Scientist: How does a small helical binder grip a site made mostly of loops, where a tryptophan and aliphatic side chains lie among polar groups and positive charges? That is the problem on the Mth938-like domain-containing protein.

The target sequence is MKIEHYSWGKIVIDGQIYTSDVIIYPDHVNASWWRKEGHNLHVEDLIDVIAANPESVIIGTGALGVMKVPKETEAHLESRGIRVHVERTGKAVELFHTLQKDKKVIAALHLTC

The starting minibinder, 63 residues long, is SETEEYRELIREMEEEFEELLRELEREAGGGDEEDRERFRRLRRDFEEDIRILEDLMERDDNQ

Predicted complex (target, then binder):
């Protein structure tokens, strides 16, 4: 998967434009990702990510980092053996390209603030 | 400064919102409910994020 562009509210992945929050799997994109609380990420929002059993998950918290990732959510992922990276989405995109070269990586990206 | 970062983000937000509006206008004769729903969601996100940034900038100005 190649992220070609990211800006507020817009991401281009493999030539496709997305304008809603996305989860990027190794072989597909989920463009229908909804969270119970829009700026607070719960384990329930990541059930399919956990089931996919990645080596790492990258969480993009938005252009200004407004989405919060509670310590409980991070601890739960780490208890399942998943390495967690939490970054503003612009930096999360850079990290995704770096890690996907030799790891099974999933990126859960909030596209607005 | 943080205030300048917020202003640059607002400019980026305005540009992306305007670009989406132009894209939807080109499809006006064929626009469907999914396109209108996508626009309404993006408009709501735009308005909410502007309020967040205005609040942050207001705190900086009061400092």
């Amino acid at each position: 998967m190649k992220i070609e562009h990211y800006s507020w509210g817009k991401i281009v992945i493999d030539g496709q434009i997305y304008t809603s929050d996305v989860i990027i799997y190794p072989d597909h994109v989920n463009a229908s990702w909804w969270r119970k609380e829009g700026h607070n990420l719960h384990v329930e929002d990541l059930i399919d990510v956990i089931a996919a059993n990645p080596e790492s998950v990258i969480i993009g918290t938005g252009a200004l980092g407004v989405m919060k990732v509670p310590k409980e959510t991070e601890a739960h992922l780490e208890s399942r053996g998943i390495r967690v990276h939490v970054e503003r989405t612009g930096k999360a995109v850079e990290l995704f390209h770096t890690l996907q070269k030799d790891k099974k990586v999933i990126a859960a990206l909030h596209l607005t603030c | 400064s943080e205030t300048e970062e917020y202003r640059e983000l607002i400019r980026e937000m305005e540009e992306e919102f305007e670009e989406l509006l132009r894209e939807l206008e080109r499809e006006a004769g064929g626009g469907d409910e999914e396109d209108r729903e996508r626009f309404r969601r993006l408009r709501r996100d735009f308005e909410e994020d502007i309020r967040i940034l205005e609040d942050l900038m207001e705190r900086d100005d009061n400092q």

Colleague: All structures and binding effects here are computed, and none is measured. The binder presents two helices. Its Met13, Leu42, Phe46 and Asp49 gather around target Trp8, while its Tyr6, Leu9 and Leu53 meet target Leu64. Its glutamates pair with the target's Lys10 and Arg88.

Scientist: With that as the parent, what does E5Q+L9I do in the first helix?

Colleague: Predicted binding is weaker. In the parent, Glu5 forms a salt bridge with target Arg88, and Leu9 rests against target Ala63 and Leu64. Glutamine removes the charge and isoleucine changes the shape. Either could matter, and the mutant has no reliable pose to inspect.

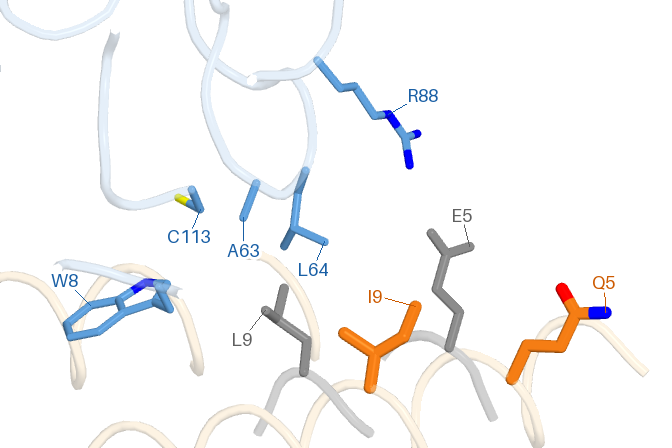
E5Q+L9I near target Ala63, Leu64 and Arg88, with old side chains gray, new ones orange and target residues blue. These views use one predicted model apiece and draw its polar contacts as dashes; the description keeps to bonds found in a majority of the models.

Scientist: What about R38Y, in the second helix?

Colleague: The modelled interaction gets much weaker. Binder Arg38 only grazes target Thr19, so there is little direct contact to lose. A rigid aromatic ring may be hard to accommodate there, though the mutant's placement is too uncertain to show a clash.

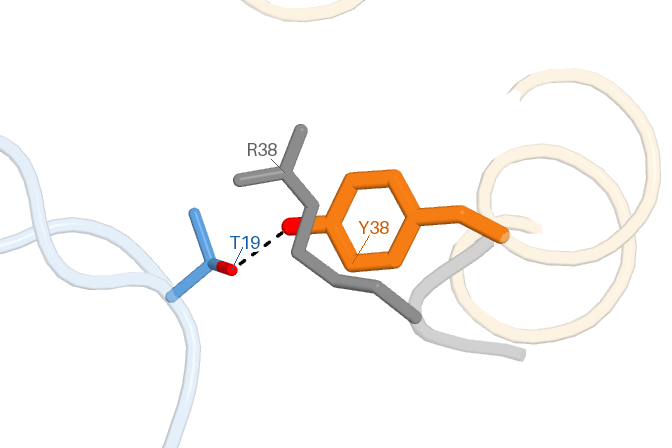
R38Y beside target Thr19.

Scientist: And reversing a charge with E16K?

Colleague: That makes predicted binding weaker. Binder Glu16 lies against target Ser7, hydrogen-bonds to it and pairs with target Lys10. No dependable pose emerges, but lysine would plausibly replace that attraction with repulsion.

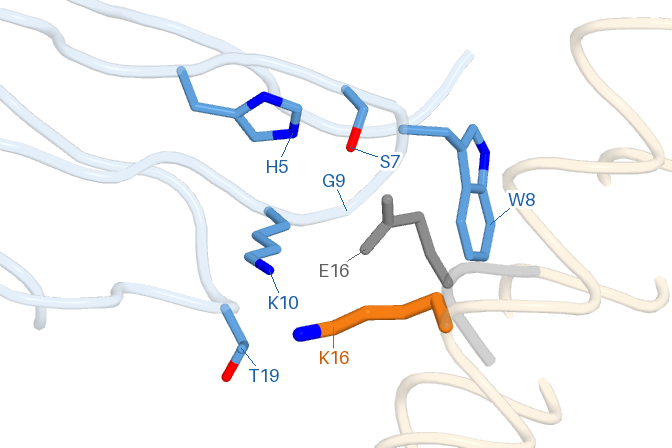
E16K with target Ser7, Trp8 and Lys10.

Scientist: How does L9I fare alone?

Colleague: The modelled interaction again gets weaker, with no convincing placement, so this mutation hurts even with Glu5 intact. Isoleucine is as hydrophobic as leucine but branches nearer the backbone. I infer that the target's Ala63 and Leu64 patch is sensitive to shape.

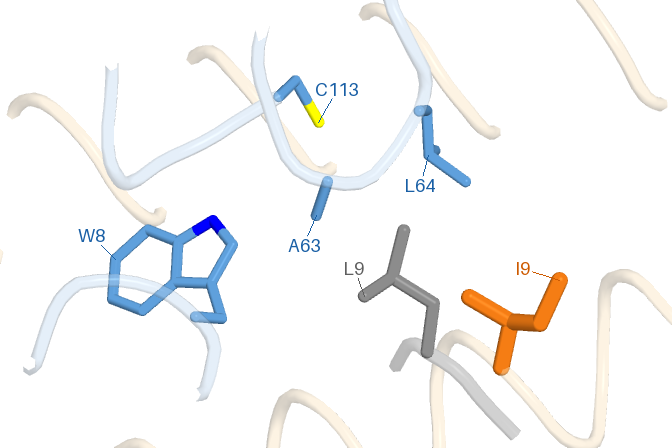
L9I facing target Ala63 and Leu64.

Scientist: What happens with E5S+M13E+E19D?

Colleague: Predicted binding comes out weaker. Ser5 gives up the charge that pairs with target Arg88, Glu13 puts a carboxylate where methionine covers target Trp8, and Asp19 shortens the reach toward target Lys10. Without a trustworthy pose or separate mutants, I can't divide the blame.

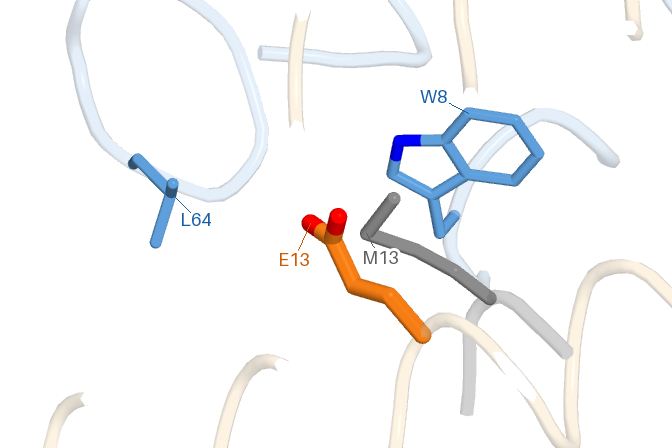
M13E near target Trp8 and Leu64.

Scientist: And I52N, in the second helix?

Colleague: It leaves the modelled interaction far weaker, and the pose uncertain. Binder Ile52 only brushes target His39 and Val66, which hardly explains so large a loss. Asparagine is polar and a poor helix former, so it may unsettle the binder itself.

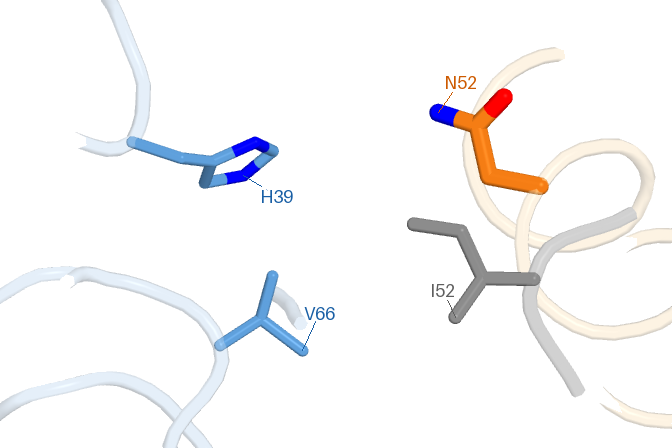
I52N near target His39 and Val66.

Scientist: Back at position 38, what does R38A give?

Colleague: Stronger predicted binding, and this mutant becomes the parent. Like arginine, alanine scarcely reaches target Thr19, but binder Asp45 now settles against target Thr112. Taken with the tyrosine result, this suggests that a small side chain here lets the second helix sit better.

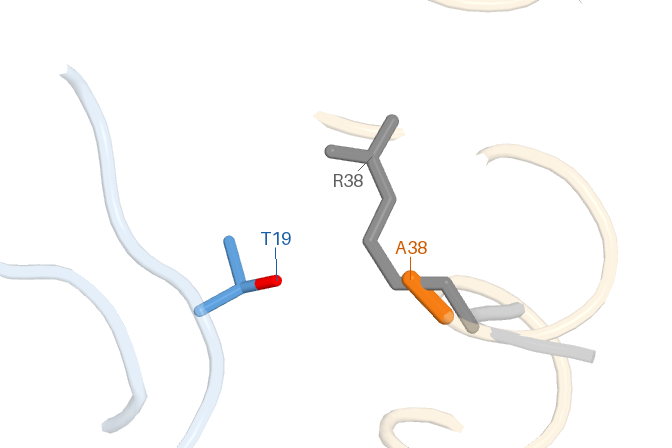
R38A beside target Thr19.

Scientist: On that parent, how does L9Y+E16H+L42R do?

Colleague: The modelled interaction gets much weaker, with no credible pose. Tyr9 brings a large ring to target Ala63 and Leu64, His16 removes the acid paired with target Lys10, and Arg42 puts charge where leucine touches target Trp8. Any of them could be responsible.

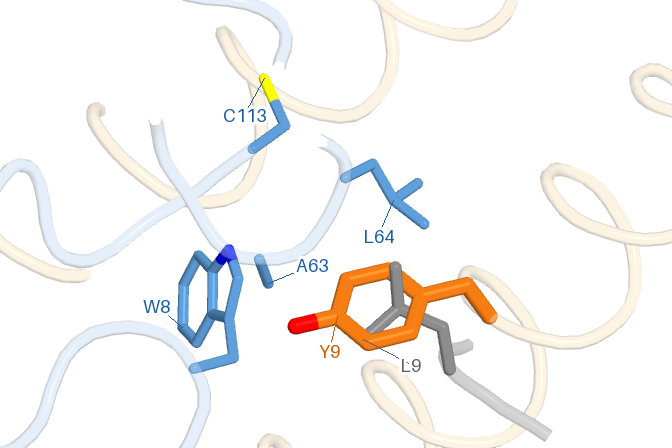
L9Y near target Trp8, Ala63 and Leu64.

Scientist: D45E+D49E keeps both charges. What is the result?

Colleague: Predicted binding is far weaker. In the parent, Asp45 meets target Thr112, while Asp49 lies against target Trp8 and Cys113, hydrogen-bonding to the tryptophan and to the cysteine's backbone. Hydrogen bonds need precise geometry, so an extra methylene may overshoot. The pose is unresolved, however, and neither mutation is isolated.

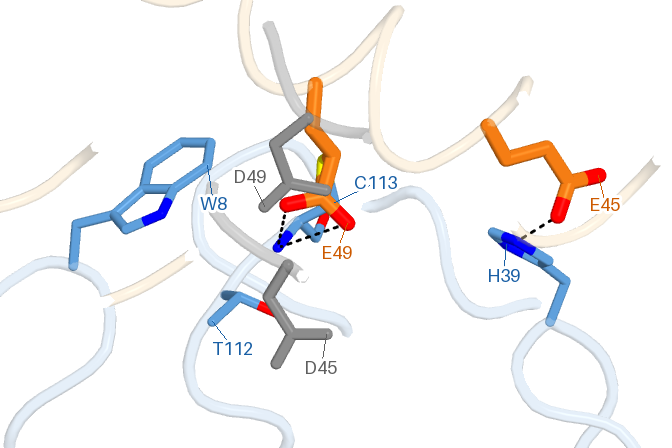
D45E+D49E with target Trp8, Thr112 and Cys113.

Scientist: What about F46Y+I52L+M57I, all in the second helix?

Colleague: The modelled interaction gets stronger, and all three carry forward. Tyr46 keeps an aromatic ring against target Trp8, as phenylalanine does. Position 52 trades a faint touch on target His39 for equally faint ones on Leu64 and Val66. Position 57 has no lasting target contact either way. These modest shifts don't reveal which mutation helps.

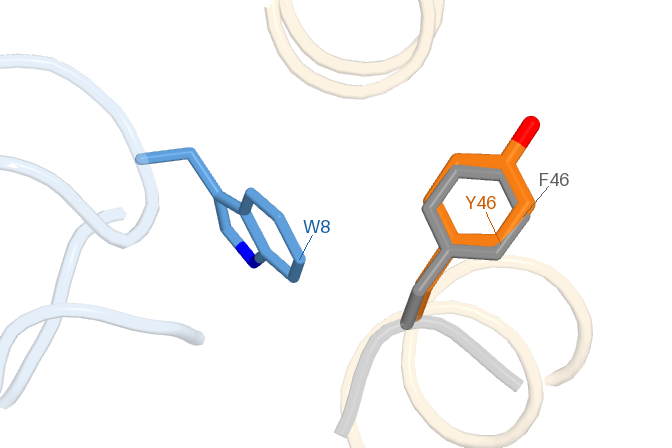
F46Y against target Trp8.

Scientist: What does shortening a glutamate with E16D do?

Colleague: Predicted binding is essentially unchanged, so the parent stays. Asp16 lets go of target Ser7 and Lys10, and binder Glu12 loses its hold on Ser7 and the Trp8 backbone. Meanwhile, binder Phe17 reaches target Trp8, Leu20 moves from target Thr19 to Lys10, and Glu27 meets target Ile17. The new contacts may offset the losses.

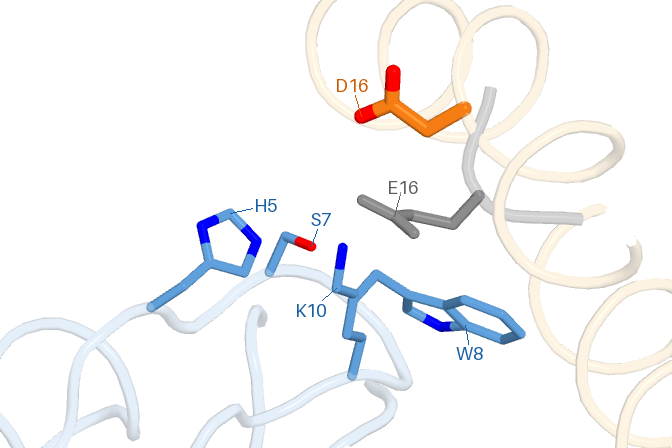
E16D with target Ser7, Trp8 and Lys10.

Scientist: And M13V, in the first helix?

Colleague: Here predicted binding is stronger, making this the new parent. Valine takes over methionine's contact with target Trp8. Binder Asp45 gains a hydrogen bond to target Thr112, although Leu20 leaves target Thr19. Perhaps a compact hydrophobic side chain lets the helices close more snugly around the tryptophan.

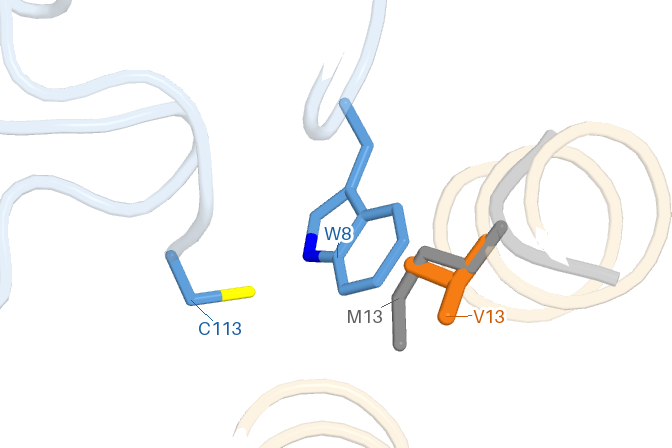
M13V near target Trp8 and Cys113.

Scientist: Now that Val13 is present, what does E16D do?

Colleague: This time the modelled interaction gets much weaker. Asp16 touches target Ser7 and Trp8 and bonds to the Trp8 backbone, but lacks glutamate's links to Lys10 and its hydrogen bond to Ser7. Binder Glu12 again loses its hold, and Leu9 also leaves target Ala63. New contacts from binder Phe17 and Leu20 apparently don't compensate. A mutation's effect can depend on a neighbour one helical turn away.

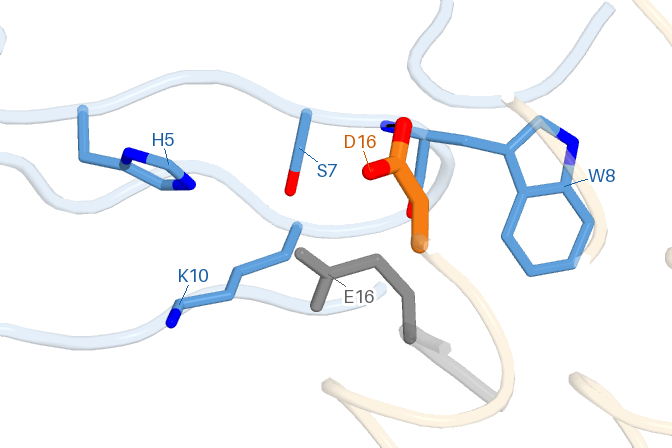
E16D with target His5, Ser7, Trp8 and Lys10.

Scientist: How about L53Y?

Colleague: Much weaker predicted binding follows. In this parent, Leu53 sits just within reach of target Leu64 and Cys113. Tyrosine may be too bulky for that space, but no well-defined pose supports the idea.

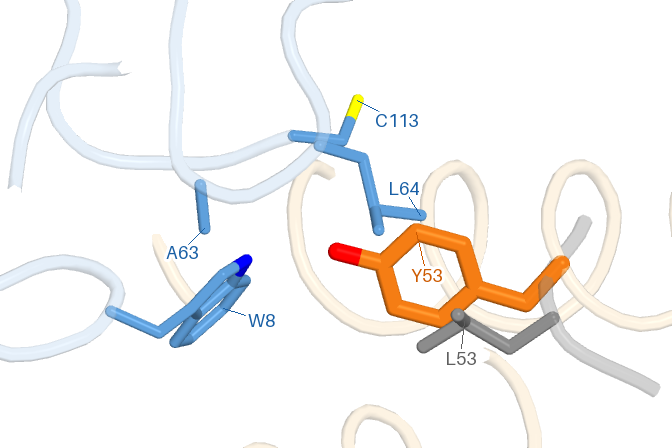
L53Y near target Leu64 and Cys113.

Scientist: And L9T?

Colleague: The modelled interaction becomes far weaker. Where leucine fits against target Ala63 and Leu64, threonine only skims Leu64 and Cys113. Binder Glu12 also loses target Ser7 and Trp8, though Phe17 and Asp49 gain contact with that tryptophan. As with isoleucine, branching near the backbone seems a poor fit, and threonine offers less hydrophobic surface too.

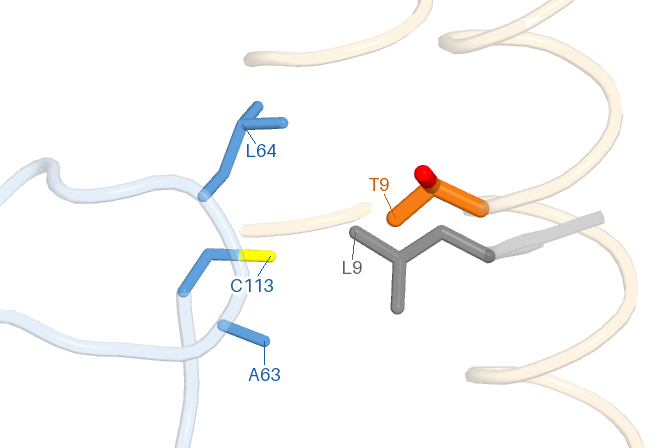
L9T facing target Ala63, Leu64 and Cys113.

Scientist: What comes of E37A?

Colleague: Predicted binding stays about the same, and the mutation isn't kept. Neither side chain at this second-helix position holds onto the target. Binder Leu52 loses contact with target Leu64, at no evident cost.

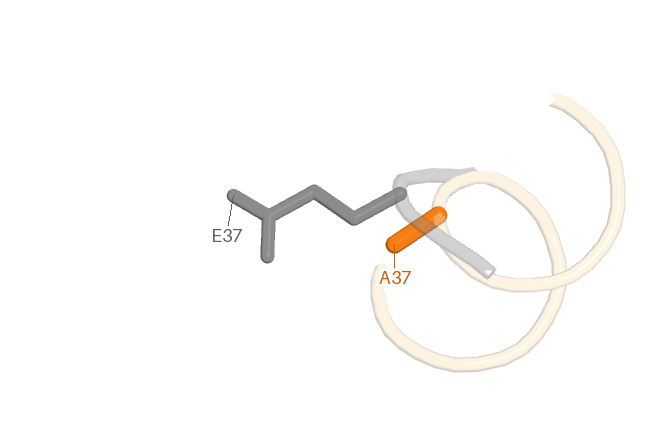
E37A, with no target residue close enough to draw.

Scientist: What about E16I+D32S?

Colleague: The modelled interaction gets stronger, and both mutations join the parent. Ile16 gives up glutamate's hydrogen bond and salt bridge but lies against target Ser7, Trp8 and Lys10. Binder Glu19 now pairs with Lys10, and Leu20 regains target Thr19, while Leu52 leaves target Leu64. Hydrophobic packing may thus serve at position 16 while a neighbour supplies the charge. Residue 32, in the binder's loop, has no steady target contact before or after, but I can't exclude a contribution from it.

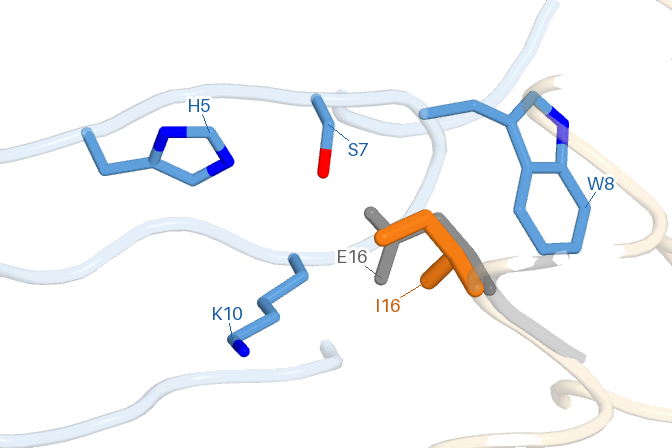
E16I with target Ser7, Trp8 and Lys10.

Scientist: And R40P?

Colleague: Predicted binding is weaker. Neither residue engages the target, and binder Asp49 even gains contact with target Trp8, so the interface doesn't explain it. Proline lacks a backbone amide hydrogen and probably disturbs the second helix.

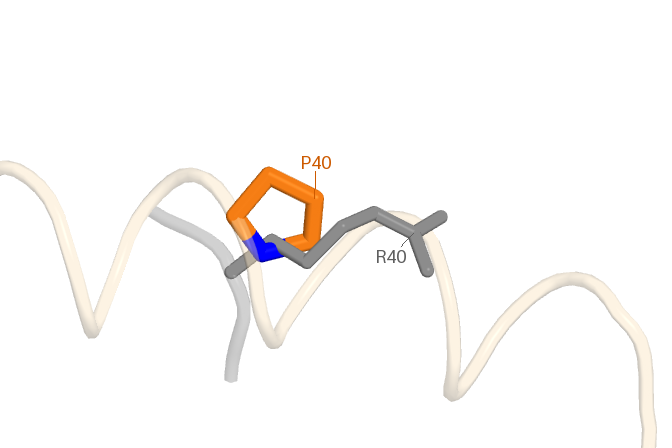
R40P, with no target residue near enough to show.

Scientist: What does E12W+I16V do?

Colleague: It makes the modelled interaction much weaker. Binder Trp12 still touches target Ser7 and Trp8 but loses glutamate's hydrogen bond to the Trp8 backbone. Val16 keeps only Trp8, dropping Ser7 and Lys10, and binder Leu9 slips off target Ala63. Both the lost bond and the shorter reach could contribute.

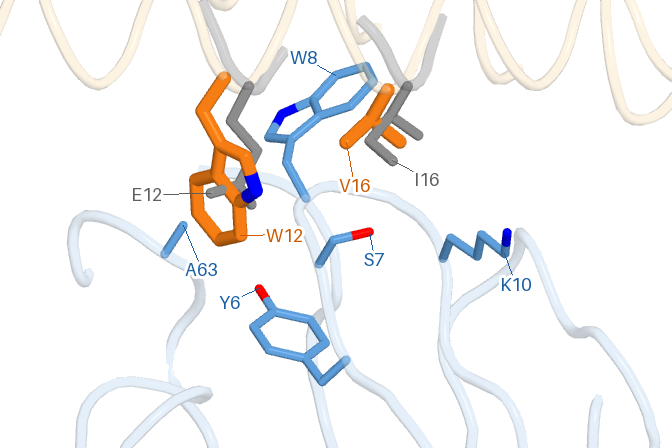
E12W+I16V with target Ser7, Trp8, Lys10 and Ala63.

Scientist: Which design is best overall?

Colleague: The one carrying M13V+E16I+D32S+R38A+F46Y+I52L+M57I. Its predicted binding is far stronger than the starting design's, and its interface is modelled with confidence.

Its sequence is SETEEYRELIREVEEIFEELLRELEREAGGGSEEDREAFRRLRRDYEEDIRLLEDLIERDDNQ

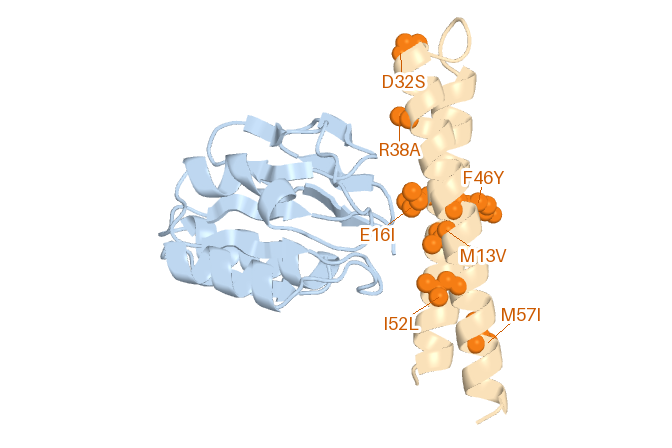
The final complex, with the target pale blue, the binder pale orange and side chains that differ from the start as orange spheres.

Scientist: So what does this target want from a binder?

Colleague: The predictions favor surrounding target Trp8 with hydrophobic side chains: compact Val13, Ile16, Leu42 and an aromatic ring at 46. Target Ala63 and Leu64 suit leucine at binder position 9, with Tyr6 also covering Leu64. Binder Leu20 adds contact with target Thr19.

Around that core, they favor well-placed acids. Binder Glu12 bonds to the Trp8 backbone, Asp45 to Thr112, and Asp49 to Trp8 and the Cys113 backbone. Glu5 and Glu19 pair with target Arg88 and Lys10. Mutations of these acids occur only in combinations, so their individual worth is uncertain.

At the margins, the predictions favor a small residue at 38 and a hydrophobic one at 52. They argue against isoleucine or threonine at 9, lysine at 16, aspartate at 16 alongside Val13, tyrosine at 38 or 53, lengthening both Asp45 and Asp49, and proline within the second helix.